# Substitutions in a minibinder against a JAB1/MPN/MOV34 domain

The starting design is a 94-residue helical minibinder that rests its first and fourth helices against its target, a JAB1/MPN/MOV34 metalloenzyme domain-containing protein from a Candidatus Lokiarchaeota archaeon. Every structure and outcome here comes from computation, not from experiment.

Target sequence: MNVYSRIKIRRSHLNILNEWALECAPMEAPALLVGKVETKNNGELIAIVSDVYPMPNIEQSTVRFQIDPEEYYKIFQAAEEENKLIVGIFHSHPMEAKPSGVDLPFMKLHGNIWVILSTTQQENRLKAYQYINDRLNKIKIEIVE

Starting design: QRLERNVKFAIKVFRELREEYKGNKKLSEIISESIEKLEEVLEEIEEKGVLNEEEEEEFTEKVLDILYDFLEKMKGINERIYDVAKIFIASFQR

Predicted complex (target, then binder):
Amino acid sequence: MNVYSRIKIRRSHLNILNEWALECAPMEAPALLVGKVETKNNGELIAIVSDVYPMPNIEQSTVRFQIDPEEYYKIFQAAEEENKLIVGIFHSHPMEAKPSGVDLPFMKLHGNIWVILSTTQQENRLKAYQYINDRLNKIKIEIVE
Amino acid sequence: QRLERNVKFAIKVFRELREEYKGNKKLSEIISESIEKLEEVLEEIEEKGVLNEEEEEEFTEKVLDILYDFLEKMKGINERIYDVAKIFIASFQR
């Protein structure tokens, strides 16, 4: 799997995700990020989010989340029908916008981009990561107006 | 419960994948092997009925063992099926 250099997210989608996170706080609020991947001439990958899907956290927990596999699979299939893929997974933390020990196994498993929003910080609230090649890499977020 | 429901749903999707890929003998045989193992676990769960916490953990581990073995067999062979397997592993991971 190749390394992403950035993820492009529309302001309107970030507004949806922020509202979802605040509605669920202090519980973790997950969402699926659907879109396409663009390969630059130098081989860098750019994720371009075209759709966001807030998902109920069936764990109803402040420290972890789970998405219903049937709903997850429906979105996976719908993305395929539009020649898209799930480029990332979003979730909120009632703490810092960084991966927890609980997040790491899932990040290793999926290998896609993880976008984390803090519901309690005023600065540095939104961060993106990719766990790949046994390293946790920070991914640049490009907000599209 | 959630464990039993998730195992049933995994089996349903694996049966759909087997039908979709029936023209590929290697893939369909690997999928069939996993279905058989999952069906055995489901049957055990159904025989027990109500599970205590320890039993639920034991069955979860059996399911994860089956799914991780499947994931490894799909690695580098079929990326789509590999990605589908991740959805189910995540639903059982604690």

On binder helix 1, R2 meets target loop residues I58 and E59, while N6, F9 and V13 lie along target P69, E70 and Y73. Binder helix 4 spans target P69, Y72, Y73, F76, E80, L109 and H110. Its end and the tail beyond reach target Q66 and F106. All substitutions are in the binder, and each mutant is built from and compared with the best design so far.

## Mutant 1

Do V to E at position 13 and Q to R at position 93 weaken or strengthen binding to the target?

Prediction: They weaken it greatly.

Binder E13 still touches target Y73, but puts a charge where a nonpolar side chain suited the ring. R93 keeps target F106 but loses the backbone hydrogen bond to Q66. Binder A90 loses its Q66 bond too, and new ones from R2 and S91 apparently cannot compensate.

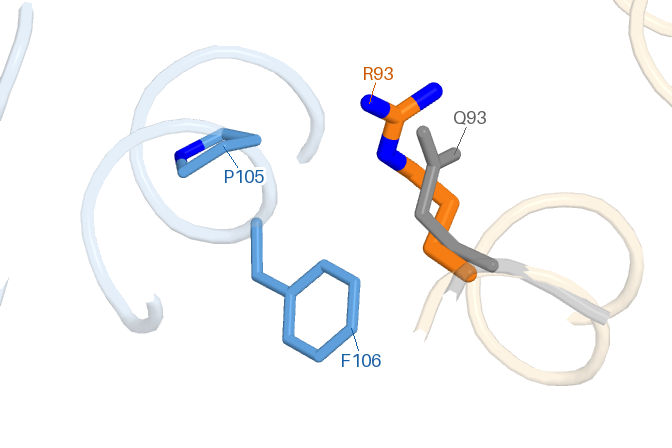
Q to R at position 93 near target P105 and F106, with the old side chain gray, the new one orange and target residues blue. Throughout, dashed lines are the polar contacts of just the one model drawn; some don't hold up in repeat predictions, and the text doesn't count them.

## Mutant 2

With N to I at position 6 and V to I at position 13, is binding better, worse or the same?

Prediction: Worse.

The two isoleucines keep their respective contacts with target P69 and Y73. Binder R2, however, loses its hydrogen bond to the target I58 backbone and its salt bridge to E59. That may outweigh a new bridge from binder R5 to target E70.

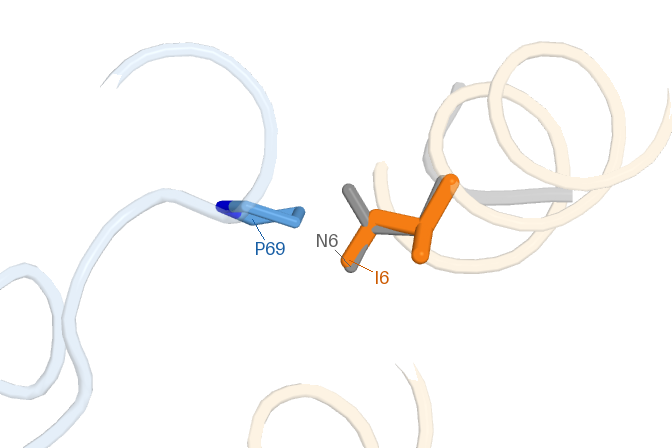
N to I at position 6, beside target P69.

## Mutant 3

How is binding affected by R to W at position 2, Y to W at position 68 and F to E at position 88?

Prediction: Negatively.

Tryptophan lacks the charge that paired binder R2 with target E59, and W2 finds no lasting contact. E88 gives up the nonpolar contact with target P69, as do binder N6 and I87. W68 settles against target L109, seemingly too small a return.

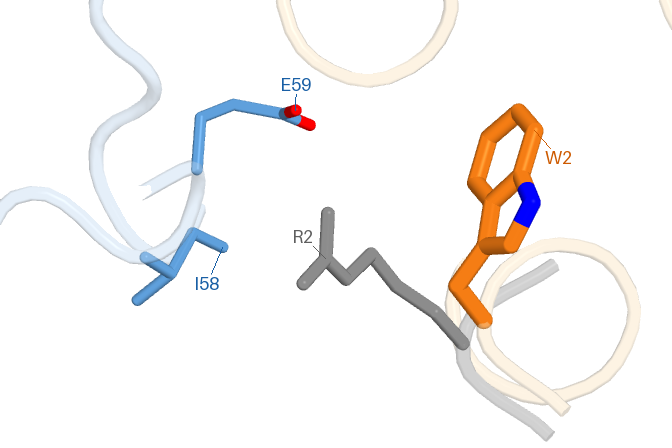
R to W at position 2, with target I58 and E59.

## Mutant 4

Do N to H at position 6, V to A at position 84 and K to L at position 86 make the association less stable?

Prediction: Yes, it becomes less stable.

Binder H6 keeps target P69. The smaller A84 retains target F76 but no longer reaches Y73, and L86 stays against target L109 and H110 without lysine's hydrogen bond to the H110 backbone. Thinner cover over the aromatic rings is a plausible cost.

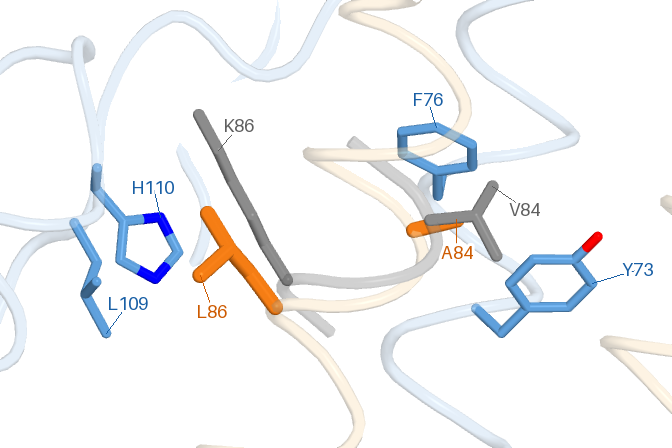
K to L at position 86 and V to A at position 84, with target Y73, F76, L109 and H110.

## Mutant 5

Do R to A at position 2, F to N at position 9 and R to K at position 94 weaken or strengthen binding?

Prediction: They weaken it.

Binder A2 loses arginine's hold on target I58 and E59. F9 lay across target P69, E70 and Y73, whereas the small, polar N9 only brushes D68 and E70. Position 94 stays marginal, so the helix 1 losses are the likelier cause.

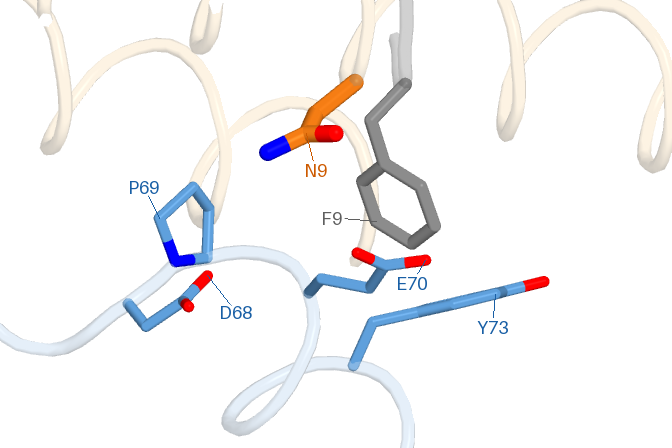
F to N at position 9, with target D68, P69, E70 and Y73.

## Mutant 6

Is binding better, worse or the same with N to V at position 6, R to I at position 80 and R to L at position 94?

Prediction: Worse.

Binder V6 keeps target P69, and the L94 backbone gains a hydrogen bond to target R64. I80 adds contact with target F76 but cannot form arginine's salt bridge to E80. Binder R2 also loses its bridge to target E59, so weaker charge pairing may be responsible.

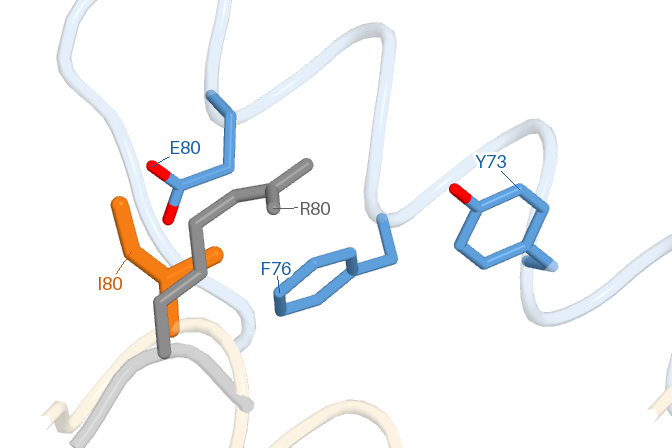
R to I at position 80, with target Y73, F76 and E80.

## Mutant 7

What is the effect on binding of R to F at position 80, V to H at position 84 and K to Y at position 86?

Prediction: Strongly negative.

Binder F80 touches target F76 and E80 but forfeits the salt bridge. H84 loses target Y73, and Y86 loses target L109 and the hydrogen bond to H110. The binder shifts, suggesting that three new rings fit poorly together on this face of helix 4.

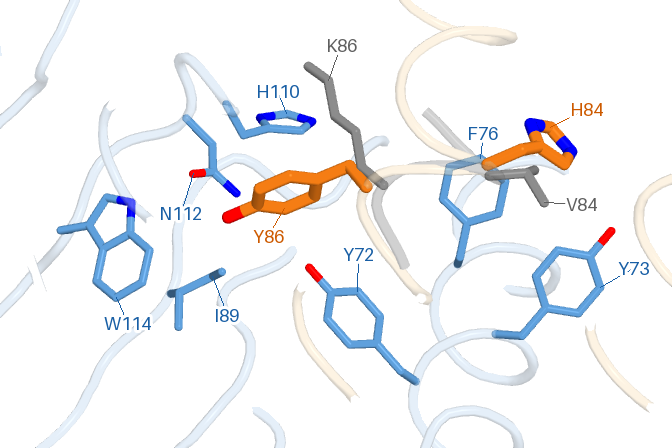
K to Y at position 86 and V to H at position 84, among target residues including Y73, F76 and H110.

## Mutant 8

Do Y to A at position 82 and A to S at position 90 destabilize the association?

Prediction: No, it becomes more stable.

Binder position 82 has no lasting target contact before or after. S90, still small, keeps alanine's contact with target F106 and backbone hydrogen bond to Q66. Binder K86 even loses its hydrogen bond to target H110, so the contacts do not explain the gain. Both substitutions are carried forward.

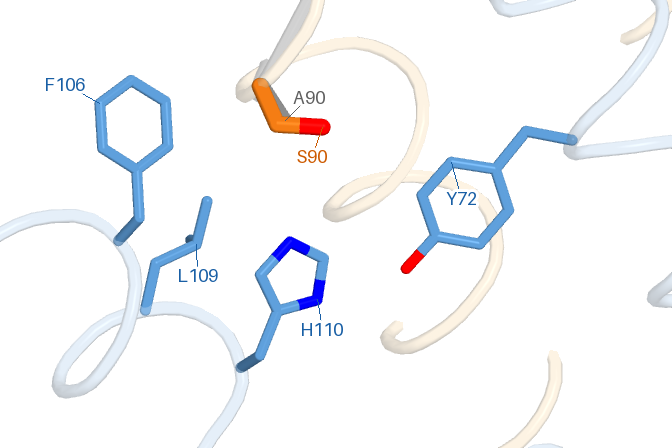
A to S at position 90, with target Y72, F106, L109 and H110.

## Mutant 9

Do V to W at position 13 and Q to V at position 93 weaken or strengthen binding?

Prediction: They weaken it.

Binder W13 keeps target Y73 and adds a hydrogen bond to it. However, V93 retains target F106 without the backbone bond to Q66, and binder F88 loses target P69. Those losses may outweigh the new bond.

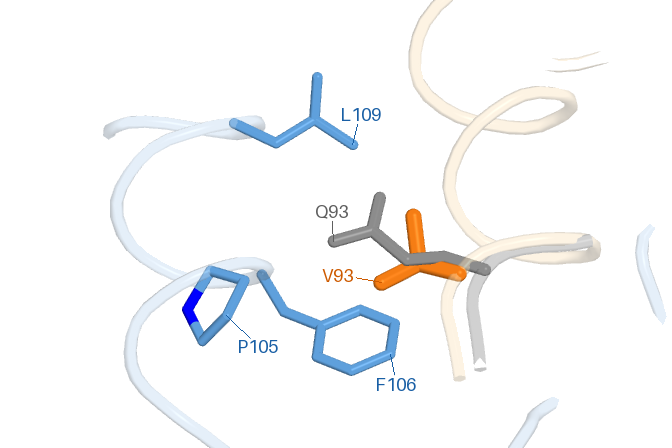
Q to V at position 93, with target P105, F106 and L109.

## Mutant 10

With E to D at position 16 and Q to L at position 93, is binding better, worse or the same?

Prediction: About the same.

Shortening binder E16 removes only a glancing contact with target Y73. L93 keeps both target F106 and the bond to Q66, which uses the binder's backbone and so needs no polar side chain. Neither substitution is kept.

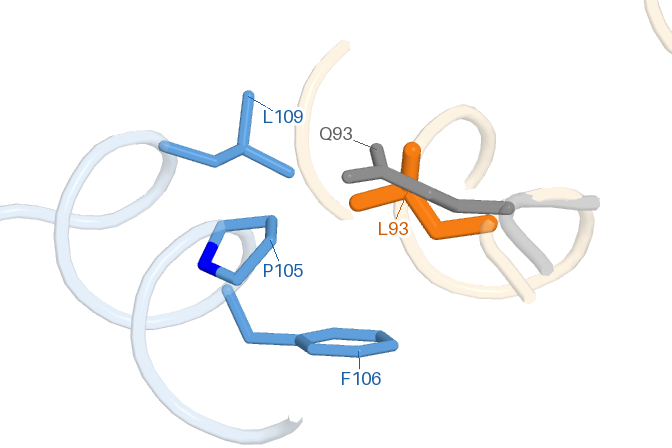
Q to L at position 93, with target P105, F106 and L109.

## Mutant 11

What effect do V to I at position 84, S to A at position 91 and Q to M at position 93 have on binding?

Prediction: Positive.

Binder I84 brings a larger nonpolar side chain to target Y73 and F76, and A91 meets target P69 without serine's hydroxyl. M93 keeps target Q66 and F106 and also reaches P105. Better nonpolar packing is a likely reason, though no substitution can be credited alone. All three are carried forward.

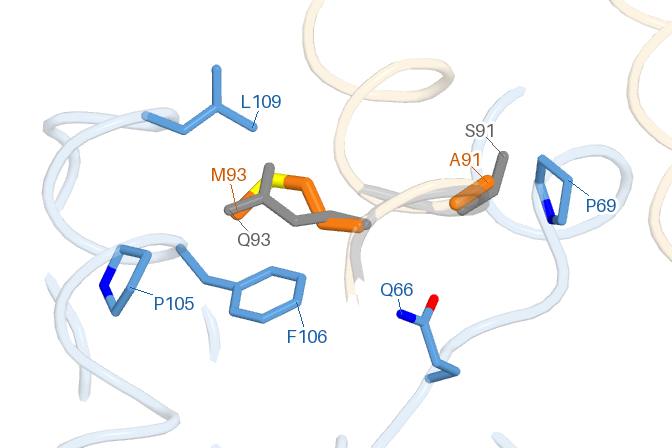
Q to M at position 93 and S to A at position 91, with target Q66, P69, P105 and F106.

## Mutant 12

Do F to Y at position 9, R to Q at position 80 and F to R at position 88 make the association less stable?

Prediction: Yes, far less stable.

Binder Y9 gains a hydrogen bond to target E70 but loses Y73. Neutral Q80 loses target F76 and the E80 salt bridge, while R88 leaves target P69 for Y73. The binder shifts, and its R2 leaves target I58 and nears R64, where like charges probably repel.

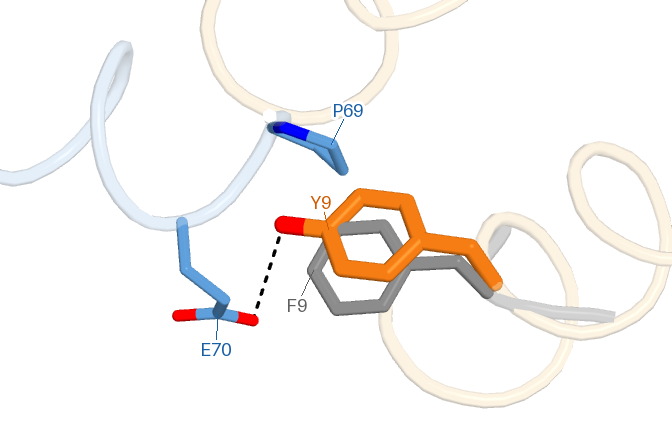
F to Y at position 9 near target P69 and E70, with the old binder laid onto the new pose.

## Mutant 13

Do E to D at position 56 and M to K at position 93 weaken or strengthen binding?

Prediction: Neither; it holds about steady.

Binder position 56, on helix 3, stays clear of the target. K93 preserves methionine's contacts with target P105, F106 and Q66, probably because lysine's long carbon chain can play the same role. Neither substitution is kept.

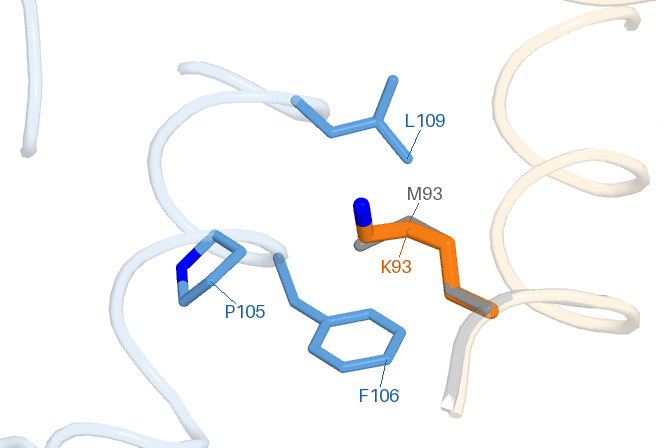
M to K at position 93, with target P105, F106 and L109.

## Mutant 14

Is binding better, worse or the same with F to L at position 70, L to K at position 71 and M to I at position 93?

Prediction: Worse.

Binder position 70 makes no lasting target contact either way, while K71 rests on target L109, which leucine only grazed. The shorter I93 keeps target Q66 and F106 but misses P105, and binder K86 loses target H110. These losses may matter, as may altered packing within the binder.

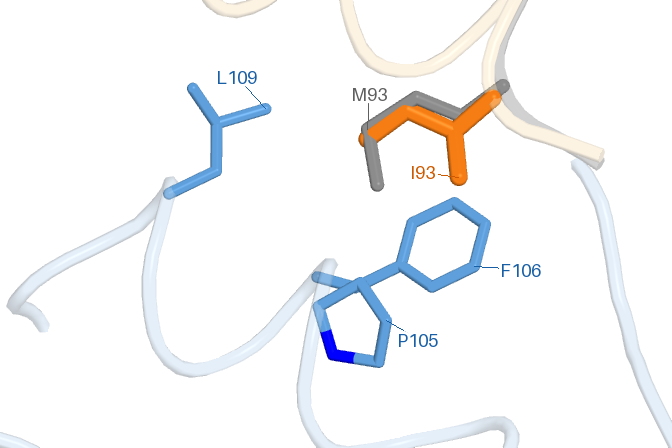
M to I at position 93, with target P105, F106 and L109.

## Mutant 15

What is the effect on binding of I to F at position 30, E to K at position 44 and K to R at position 86?

Prediction: Neutral.

Binder positions 30 and 44, on helix 2, remain out of contact. R86, long and positive like lysine, keeps target L109 and H110, adding contact with M1 and a hydrogen bond to the L109 backbone. The extra contacts bring no clear gain, and none of the substitutions is kept.

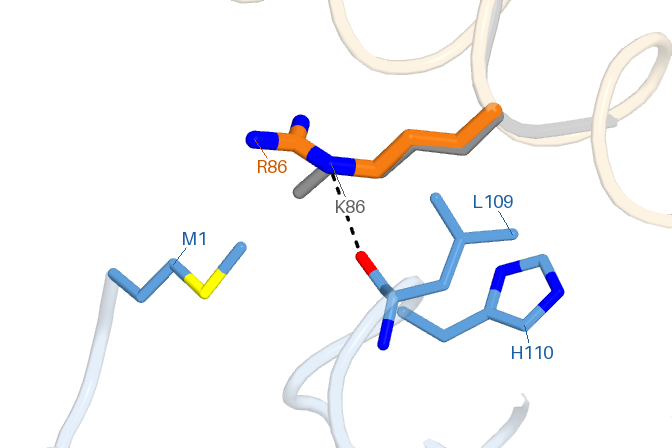
K to R at position 86, with target M1, L109 and H110.

## Mutant 16

Do F to I at position 9, I to F at position 89 and R to K at position 94 destabilize the association?

Prediction: Yes, it becomes less stable.

Binder I9 is nonpolar but lacks the ring's reach, keeping target E70 while losing P69 and Y73. F89 retains target L109, and position 94 remains peripheral. Position 9 is therefore the likeliest cause.

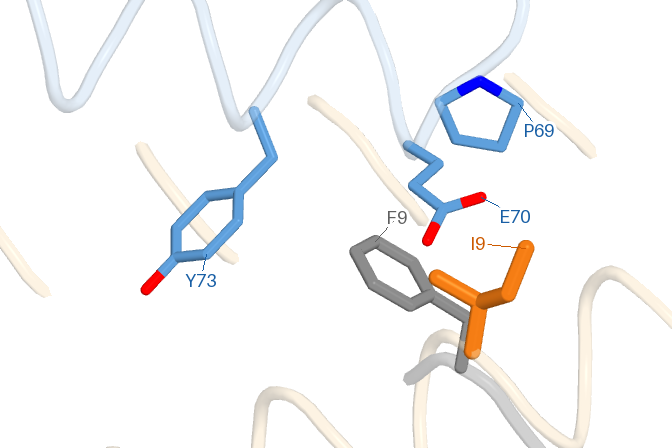
F to I at position 9, with target P69, E70 and Y73.

## The best design

Mutant 11 is the best overall, predicted to bind far better than the start. It carries A82, I84, S90, A91 and M93, and its interface is modelled with confidence.

Final design: QRLERNVKFAIKVFRELREEYKGNKKLSEIISESIEKLEEVLEEIEEKGVLNEEEEEEFTEKVLDILYDFLEKMKGINERIADIAKIFISAFMR

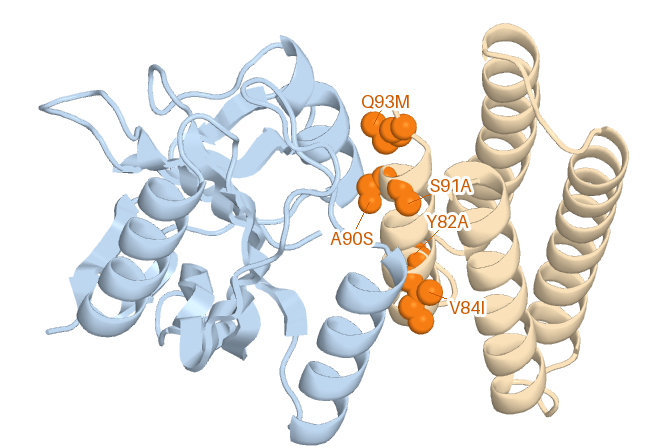
The final complex, with the target pale blue, the binder pale orange and side chains that differ from the start as orange spheres.

## What this target wants

The predictions favor nonpolar cover over target P69, Y72, Y73 and F76. Binder I87 touches all four, supported by phenylalanines at 9 and 88, valine at 13, isoleucine at 84 and alanine at 91. They also favor arginines at binder positions 2 and 80, paired with target E59 and E80.

Around target P105, F106, L109 and H110, the favored binder has lysine or arginine at 86, isoleucine at 89, a small residue at 90, and a long, flexible methionine or lysine at 93. The backbone at 90 and 93 hydrogen-bonds to target Q66.

The predictions disfavor removing either arginine, replacing F9, putting a charge at 13 or 88, and using alanine or histidine at 84. Because the substitutions come in groups, these preferences are inferences, and extra contacts alone do not ensure stronger predicted binding.